# Tuning a minibinder against MraZ

The target is the transcriptional regulator MraZ from Micrococcus luteus.

Target sequence: MFLGTYTPRLDEKSRLILPAKFREELAEGLVLTRGQERCIYVFSAREFERVHEQMRSAPLSSRQARDYIRVFLSGASDEVPDKQGRVTVPAPLRQYAGLDRDVTVIGAGTRVEIWDSESWNTYLAEQEAAFSETDEDVLPGVF

Starting binder sequence: SDEVMNDMKGAYEQVKRLKKEGDKEKLQAQIVFFQMYLNYLMEQLNESGDDSEDARHKKRVIPLLQRFLQRELVKVEAEMEEEAAAQ

A model of the two together, with the target as the first chain:
């Protein structure tokens, strides 16, 4: 269970120190992937295997879905934190998320997310937009 | 006719089905994957410069499905947390 918000900085080698509360669950290995909203998802190796198994069972048959799965797997970075709990964020993921030196690391339940801090603050400001349950009622008609 | 629209409908229906079946861990993992896939699709649509009506329609539908998935993710994670606390 990952909870809380932390604001570490990337060092000159593009590494960040994982929050101490997150280190035990991630210590045996983790996977960095592209996340929604231009963030980076961090899974424990065990949790990523669960997601990968669900990806195989998804009812997706398009060429785009097959291309995505190939790109997703080839773009995922398998890492092991060092003894200080540092993890390197690969350049493709840093570019995807627009990371600068100031990052925000959040616990999001079963995963961790890495955000550019400015992008995170913008995202939070926009969340004042109304949560609409009518989107669920409309979806069957828009397909 | 459109494979991508069929995939998005399939994702929506799969989430509804998994909610009814009650396997919260499977539901949560499926939602996470669908969120990642929809982000990829939106990036592809934005980078393509495709201004066709089909592309515009997908750009309208994807955010609606993303909001649905996010709401369902919050719900299932809260339920999983409550079950863990009740242990």
């Amino acid at each position: 269970m990952f909870l809380g918000t932390y604001t570490p900085r990337l060092d000159e080698k593009s590494r960040l120190i994982l929050p101490a509360k997150f280190r035990e669950e991630l210590a045996e290995g983790l996977v960095l992937t592209r996340g929604q909203e231009r963030c980076i998802y961090v899974f424990s190796a065990r949790e990523f295997e669960r997601v990968h198994e669900q990806m195989r069972s998804a009812p997706l048959s398009s060429r785009q879905a097959r291309d995505y799965i190939r790109v997703f797997l080839s773009g995922a970075s398998d890492e092991v934190p060092d003894k200080q709990g540092r993890v390197t964020v690969p350049a493709p993921l840093r570019q995807y998320a627009g990371l600068d030196r100031d990052v925000t690391v959040i616990g999001a339940g079963t995963r961790v997310e890495i955000w550019d801090s400015e992008s995170w603050n913008t995202y939070l400001a926009e969340q004042e937009a109304a949560f609409s349950e009518t989107d669920e009622d409309v979806l069957p008609g828009v397909f | 006719s459109d494979e991508v629209m069929n995939d998005m409908k399939g994702a929506y229906e799969q989430v509804k089905r998994l909610k009814k079946e009650g396997d919260k861990e499977k539901l949560q993992a499926q939602i996470v994957f669908f969120q990642m896939y929809l982000n990829y699709l939106m990036e592809q649509l934005n980078e393509s410069g495709d201004d066709s009506e089909d592309a515009r329609h997908k750009k309208r539908v994807i955010p609606l499905l993303q909001r649905f998935l996010q709401r369902e993710l919050v719900k299932v994670e809260a339920e999983m947390e409550e079950e863990a606390a009740a242990q």

All structures and outcomes here are computed predictions, and none has been tested experimentally.

## Round 1

The first mutation is Q to F at position 30, in the binder's second helix. The glutamine lies against target Q54 and hydrogen-bonds to its backbone. Provided this mutation is present, the binder's hold is predicted to tighten greatly, and the variant becomes the running best.

The phenylalanine gives up the hydrogen bond but spans target Q54, A58 and P59. Covering the nonpolar alanine and proline with a ring is probably worth more than the lost bond.

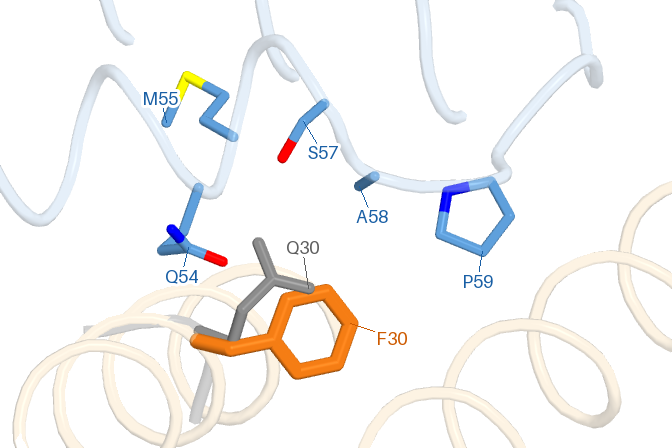
Q to F at position 30, with the old side chain gray, the new one orange, and target residues including Q54, A58 and P59 blue. Dashes in these pictures mark polar contacts in a single prediction; the text goes by what most predictions agree on, which may be fewer bonds.

## Round 2

Next is E to I at position 3, where the first helix rests on target S62. With this mutation, the modelled complex seems more loosely bound, so the glutamate stays.

Isoleucine still meets target S62. A small, polar loop residue probably offers little reward for a greasy side chain.

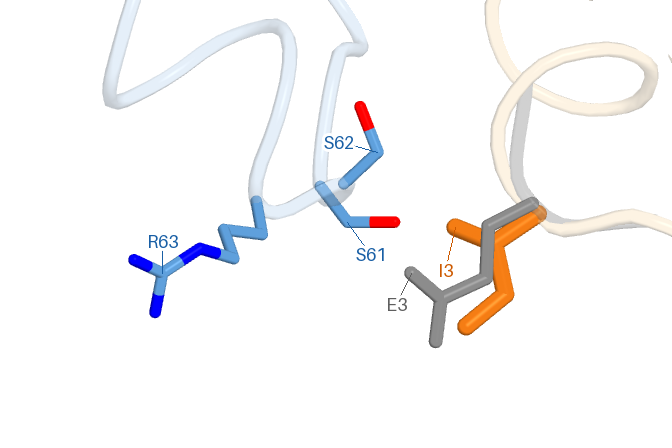
E to I at position 3, beside target S61, S62 and R63.

## Round 3

The mutation K to W at position 9 replaces a first-helix lysine that touches target F143. If tested, it is expected to come out behind the running best, and it is set aside.

Tryptophan keeps the same partner and finds no other. Meanwhile, binder F30 leaves target P59 and binder H57 loses its hydrogen bond to target V142, so the extra bulk may disturb the fit elsewhere.

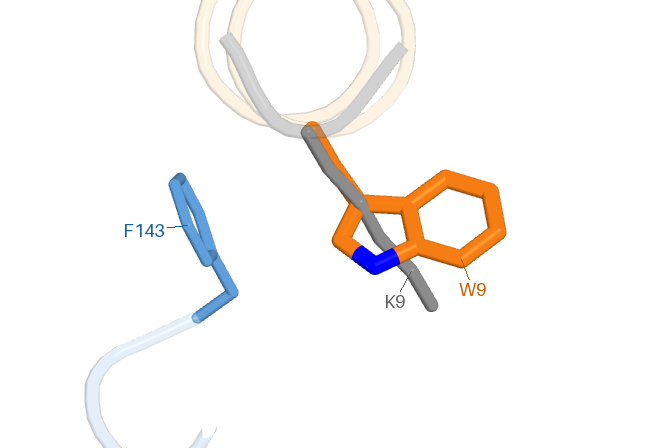
K to W at position 9, beside target F143.

## Round 4

This round tries F to G at position 30, where the ring covers target Q54, A58 and P59. In this variant, predicted recognition of the target is poorer than in the running best, which keeps F30.

Glycine only grazes target Q54. It leaves the nonpolar patch uncovered, and its flexibility may also weaken the helix.

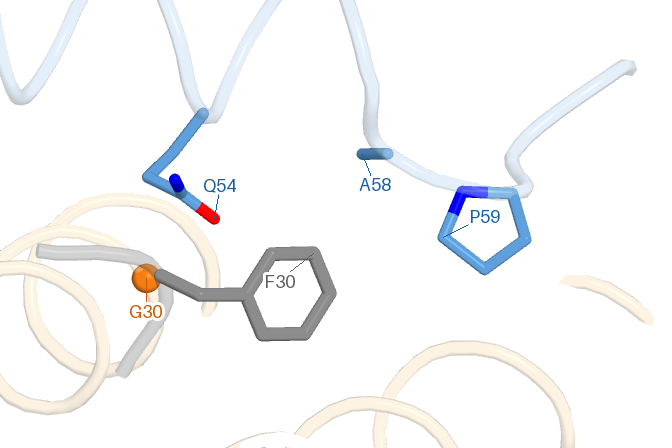
F to G at position 30, with target Q54, A58 and P59.

## Round 5

Two mutations come together: F to Q at position 30, over that same patch, and V to H at position 61, where the third helix touches target V142. For this binder, the pair is predicted to hinder binding and is dropped.

The glutamine hydrogen-bonds to target Q54 and touches A58, the histidine meets target F143, and the binder shifts its seat. The result fits a preference for a ring at position 30, though the histidine may share the blame.

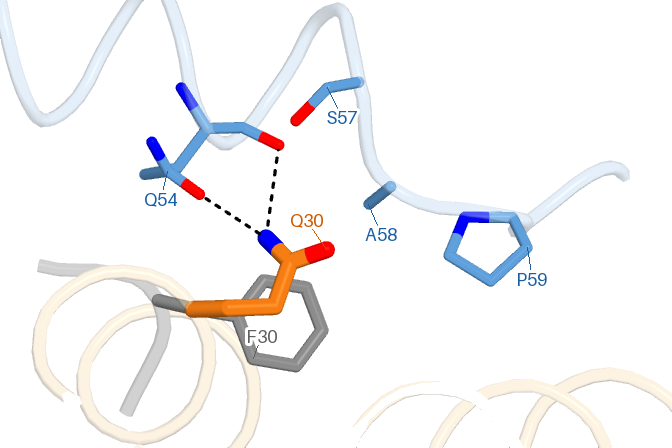
F to Q at position 30, with target Q54, S57, A58 and P59.

## Round 6

Here Y to W at position 12 accompanies R to K at position 71. The first-helix tyrosine contacts target L139, P140 and F143, and the third-helix arginine contacts target D135. Predicted affinity is about level, so the running best stands.

Tryptophan keeps the tyrosine's partners and adds target E136, while lysine forms a salt bridge with target E133. Both swaps preserve the side chain's character, which may explain why little changes.

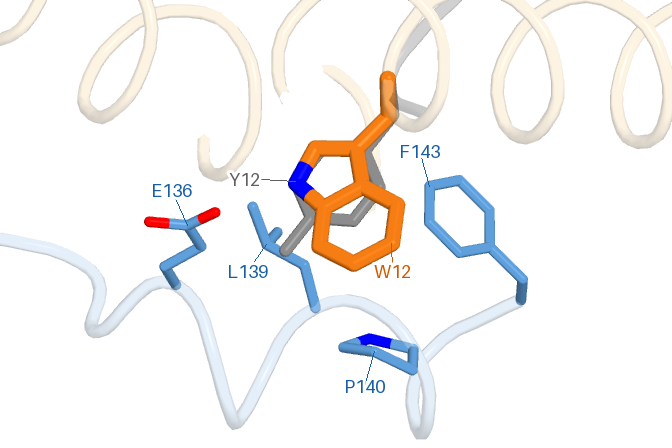
Y to W at position 12, with target E136, L139, P140 and F143.

## Round 7

The mutations are E to H at position 3, which touches target S62, and Q to P at position 35, which brushes target Q36. Provided both are present, the binder's hold is expected to loosen sharply, and neither is kept.

Histidine stays against target S62, and proline rests on target Q36. These contacts do not explain so large a loss. Proline lacks a backbone amide hydrogen and may distort the middle of the second helix, but its effect is not isolated.

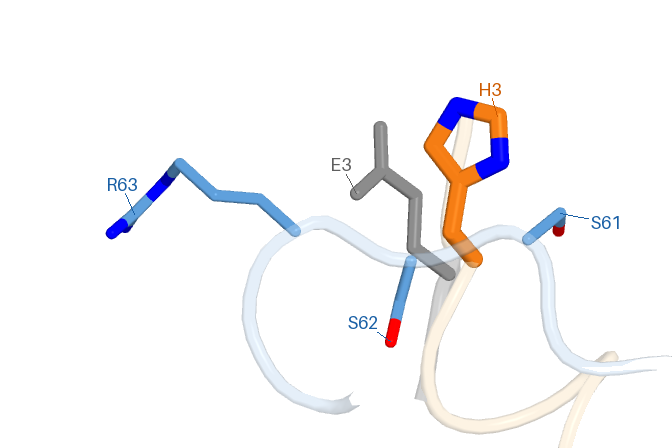
E to H at position 3, near target S61, S62 and R63.

## Round 8

This round pairs D to T at position 7 with F to W at position 33. The first-helix aspartate hydrogen-bonds to the target loop at S61 and S62. The second-helix phenylalanine sits among target M55, A58, L60 and Y68. With these mutations, the modelled complex seems far more loosely bound, and both are discarded.

No reliable binding arrangement emerges, so new contacts cannot be read. Threonine may fail to maintain the hydrogen bonds, tryptophan may overfill the pocket, or both.

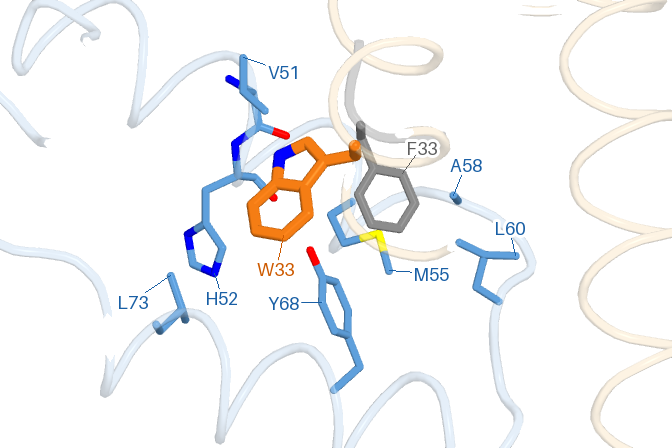
F to W at position 33, with target residues including M55, A58, L60 and Y68.

## Round 9

Next come A to R at position 11 and H to L at position 57. The first-helix alanine just reaches target P59 and L60, while the third-helix histidine hydrogen-bonds to the backbone of target V142. If tested, the pair is predicted to trail the running best, which is retained.

Arginine bonds to the backbone of target M55 and A58, but leucine finds no steady partner. The histidine's lost bond, or the cost of confining a long charged side chain, may outweigh the new contacts.

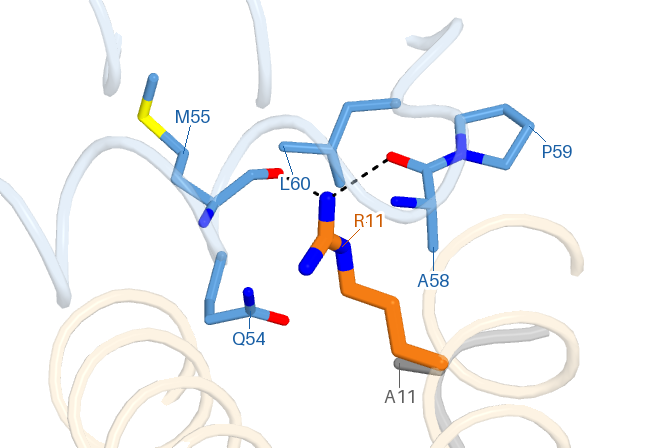
A to R at position 11, with target M55, A58, P59 and L60.

## Round 10

The mutation Q to L at position 14 alters a first-helix contact with target P59. In this variant, computed recognition is poorer than in the running best, so the glutamine remains.

Leucine also touches target P59, but binder F30 loses that residue and binder F33 loses target A58. The branched side chain may interfere with how these rings settle.

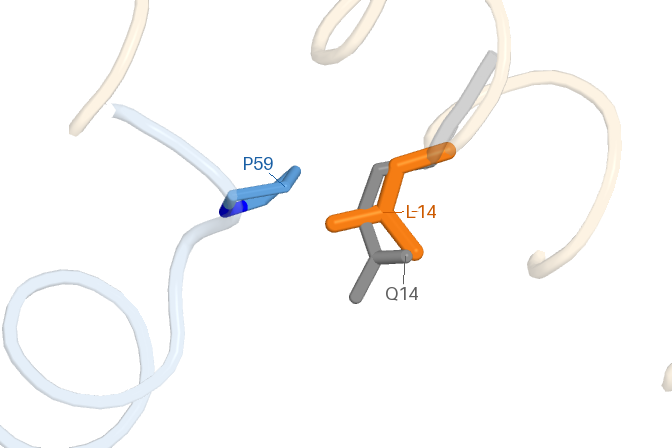
Q to L at position 14, beside target P59.

## Round 11

This round combines Y to F at position 37 and L to Q at position 64. The second-helix tyrosine lies against target L60, A65 and Y68 and hydrogen-bonds to the A65 backbone. The third-helix leucine touches target L139. For this binder, the pair is predicted to be roughly binding-neutral and is not adopted.

Phenylalanine loses the bond, keeps the packing and adds target Q64, while glutamine meets target V138. The ring at position 37 probably matters more than its hydroxyl.

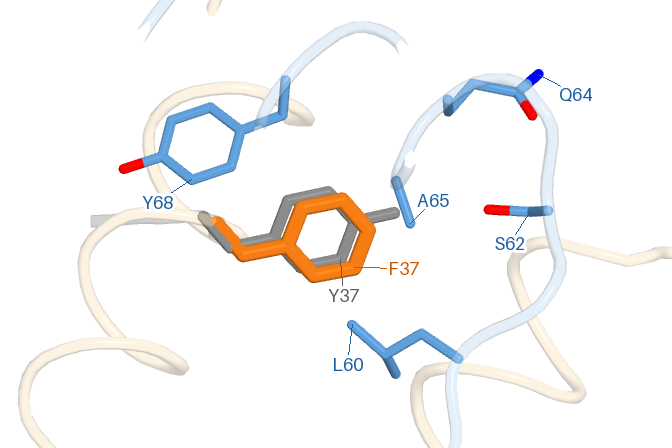
Y to F at position 37, with target L60, Q64, A65 and Y68.

## Round 12

The mutations are V to T at position 32 and R to P at position 67. The second-helix valine contacts target F43 and V51, and the third-helix arginine contacts target F131. The variant shows a gain in predicted affinity and becomes the running best.

Threonine, shaped much like valine, keeps both partners. Proline only skims target S132 and T134. Nearby, binder V61 gains target F143 and binder L64 gains target V142, so the third helix may settle differently. Neither mutation can be credited alone.

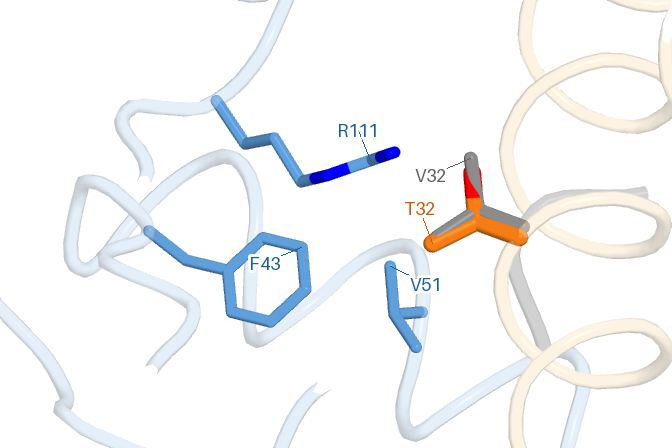
V to T at position 32, with target F43, V51 and R111.

## Round 13

Now Q to F at position 28 joins L to E at position 64. The second-helix glutamine hydrogen-bonds to target T110. The leucine touches target V142 and bonds through its own backbone to target T134. With both present, the binder's hold is predicted to stay about the same, and neither is carried forward.

Phenylalanine remains against target T110 and glutamate against target V142, without those bonds. New contacts from binder E77 to target G109 and T110 may compensate.

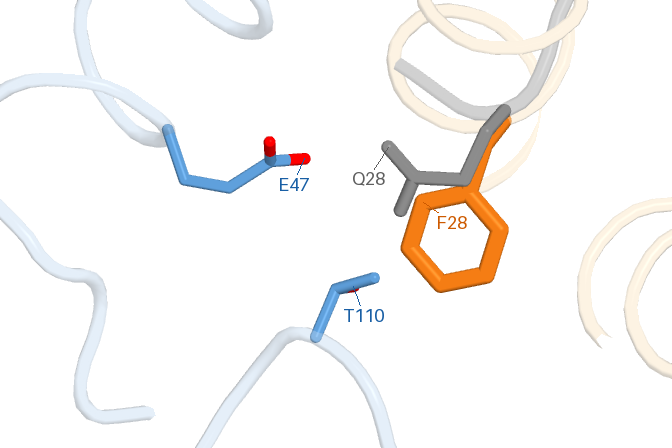
Q to F at position 28, with target E47 and T110.

## Round 14

This round tries E to Y at position 25 and F to H at position 68. The second-helix glutamate forms a salt bridge with target R50, and the third-helix phenylalanine contacts target E136 and L139. With these mutations, the modelled complex seems more tightly bound, giving a new running best.

Tyrosine lies against target R50, histidine keeps the phenylalanine's partners, and binder N39 gains a hydrogen bond to the backbone of target E37. A polar ring may suit the target's acidic E136 better, though either mutation could contribute.

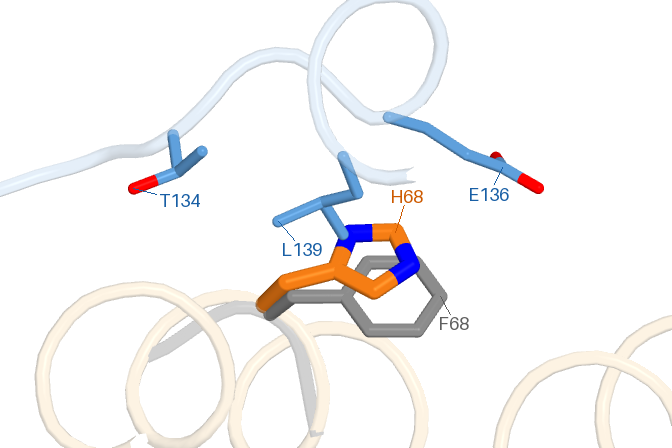
F to H at position 68, with target T134, E136 and L139.

## Round 15

Here Y to E at position 25 accompanies Y to F at position 37. The first tyrosine touches target R50. The second contacts target L60, Q64, A65 and Y68 and bonds to the A65 backbone. If tested, the pair is expected to come out about level with the running best, which stays in place.

Glutamate touches target R50 without restoring the salt bridge, and phenylalanine loses the bond and the contact with target Q64. Neither tyrosine seems essential. This hints that binder H68 matters more than Y25 in round 14, although paired mutations can mask each other.

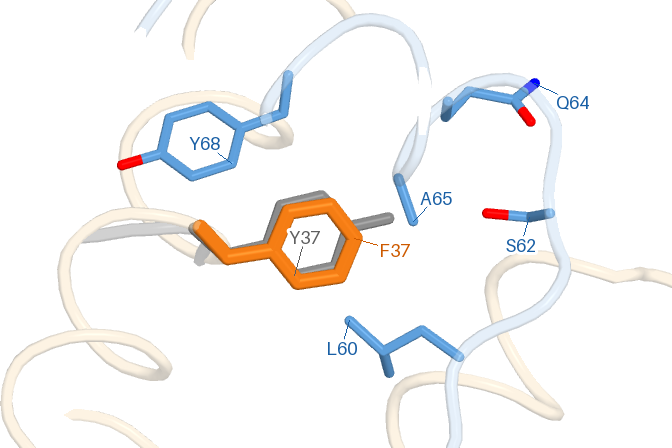
Y to F at position 37, beside target L60, S62, Q64, A65 and Y68.

## The resulting design

The best design overall comes from round 14 and is predicted to bind far better than the start. It carries E to Y at position 25, Q to F at position 30, V to T at position 32, R to P at position 67 and F to H at position 68.

Final binder sequence: SDEVMNDMKGAYEQVKRLKKEGDKYKLQAFITFFQMYLNYLMEQLNESGDDSEDARHKKRVIPLLQPHLQRELVKVEAEMEEEAAAQ

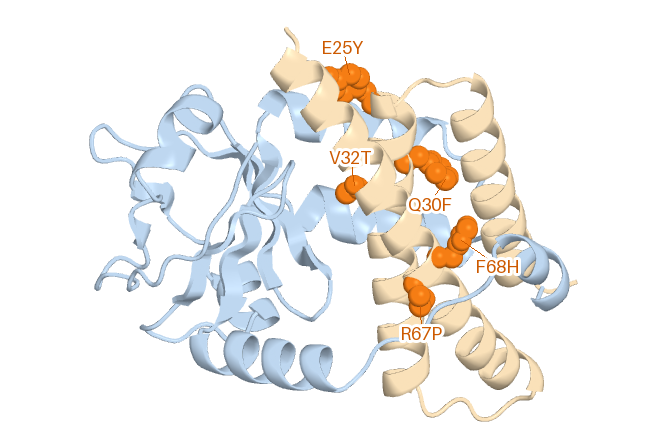
The whole final complex, with the target pale blue, the binder pale orange and the side chains that differ from the start as orange spheres.

## What MraZ wants from a binder

The predictions favor an aromatic face on the binder's second helix. The clearest evidence is for F30, over target Q54, A58 and P59. Beside it, binder F33 and a ring at position 37, apparently either Y or F, meet target L60 and Y68.

Around this core, the models favor keeping polar side chains at binder positions 3, 9 and 14, where single hydrophobic replacements each lower predicted binding. The best design also retains hydrogen bonds from its D7 and H57 to the target backbone, and an aromatic residue at position 12 against target L139 and F143. Binder T32 with P67, and Y25 with H68, are favored as pairs.

The predictions argue against removing the ring at position 30. Less certainly, since each comes with a second mutation, they disfavor threonine at position 7, tryptophan at position 33 and proline at position 35, in the middle of the main binding helix.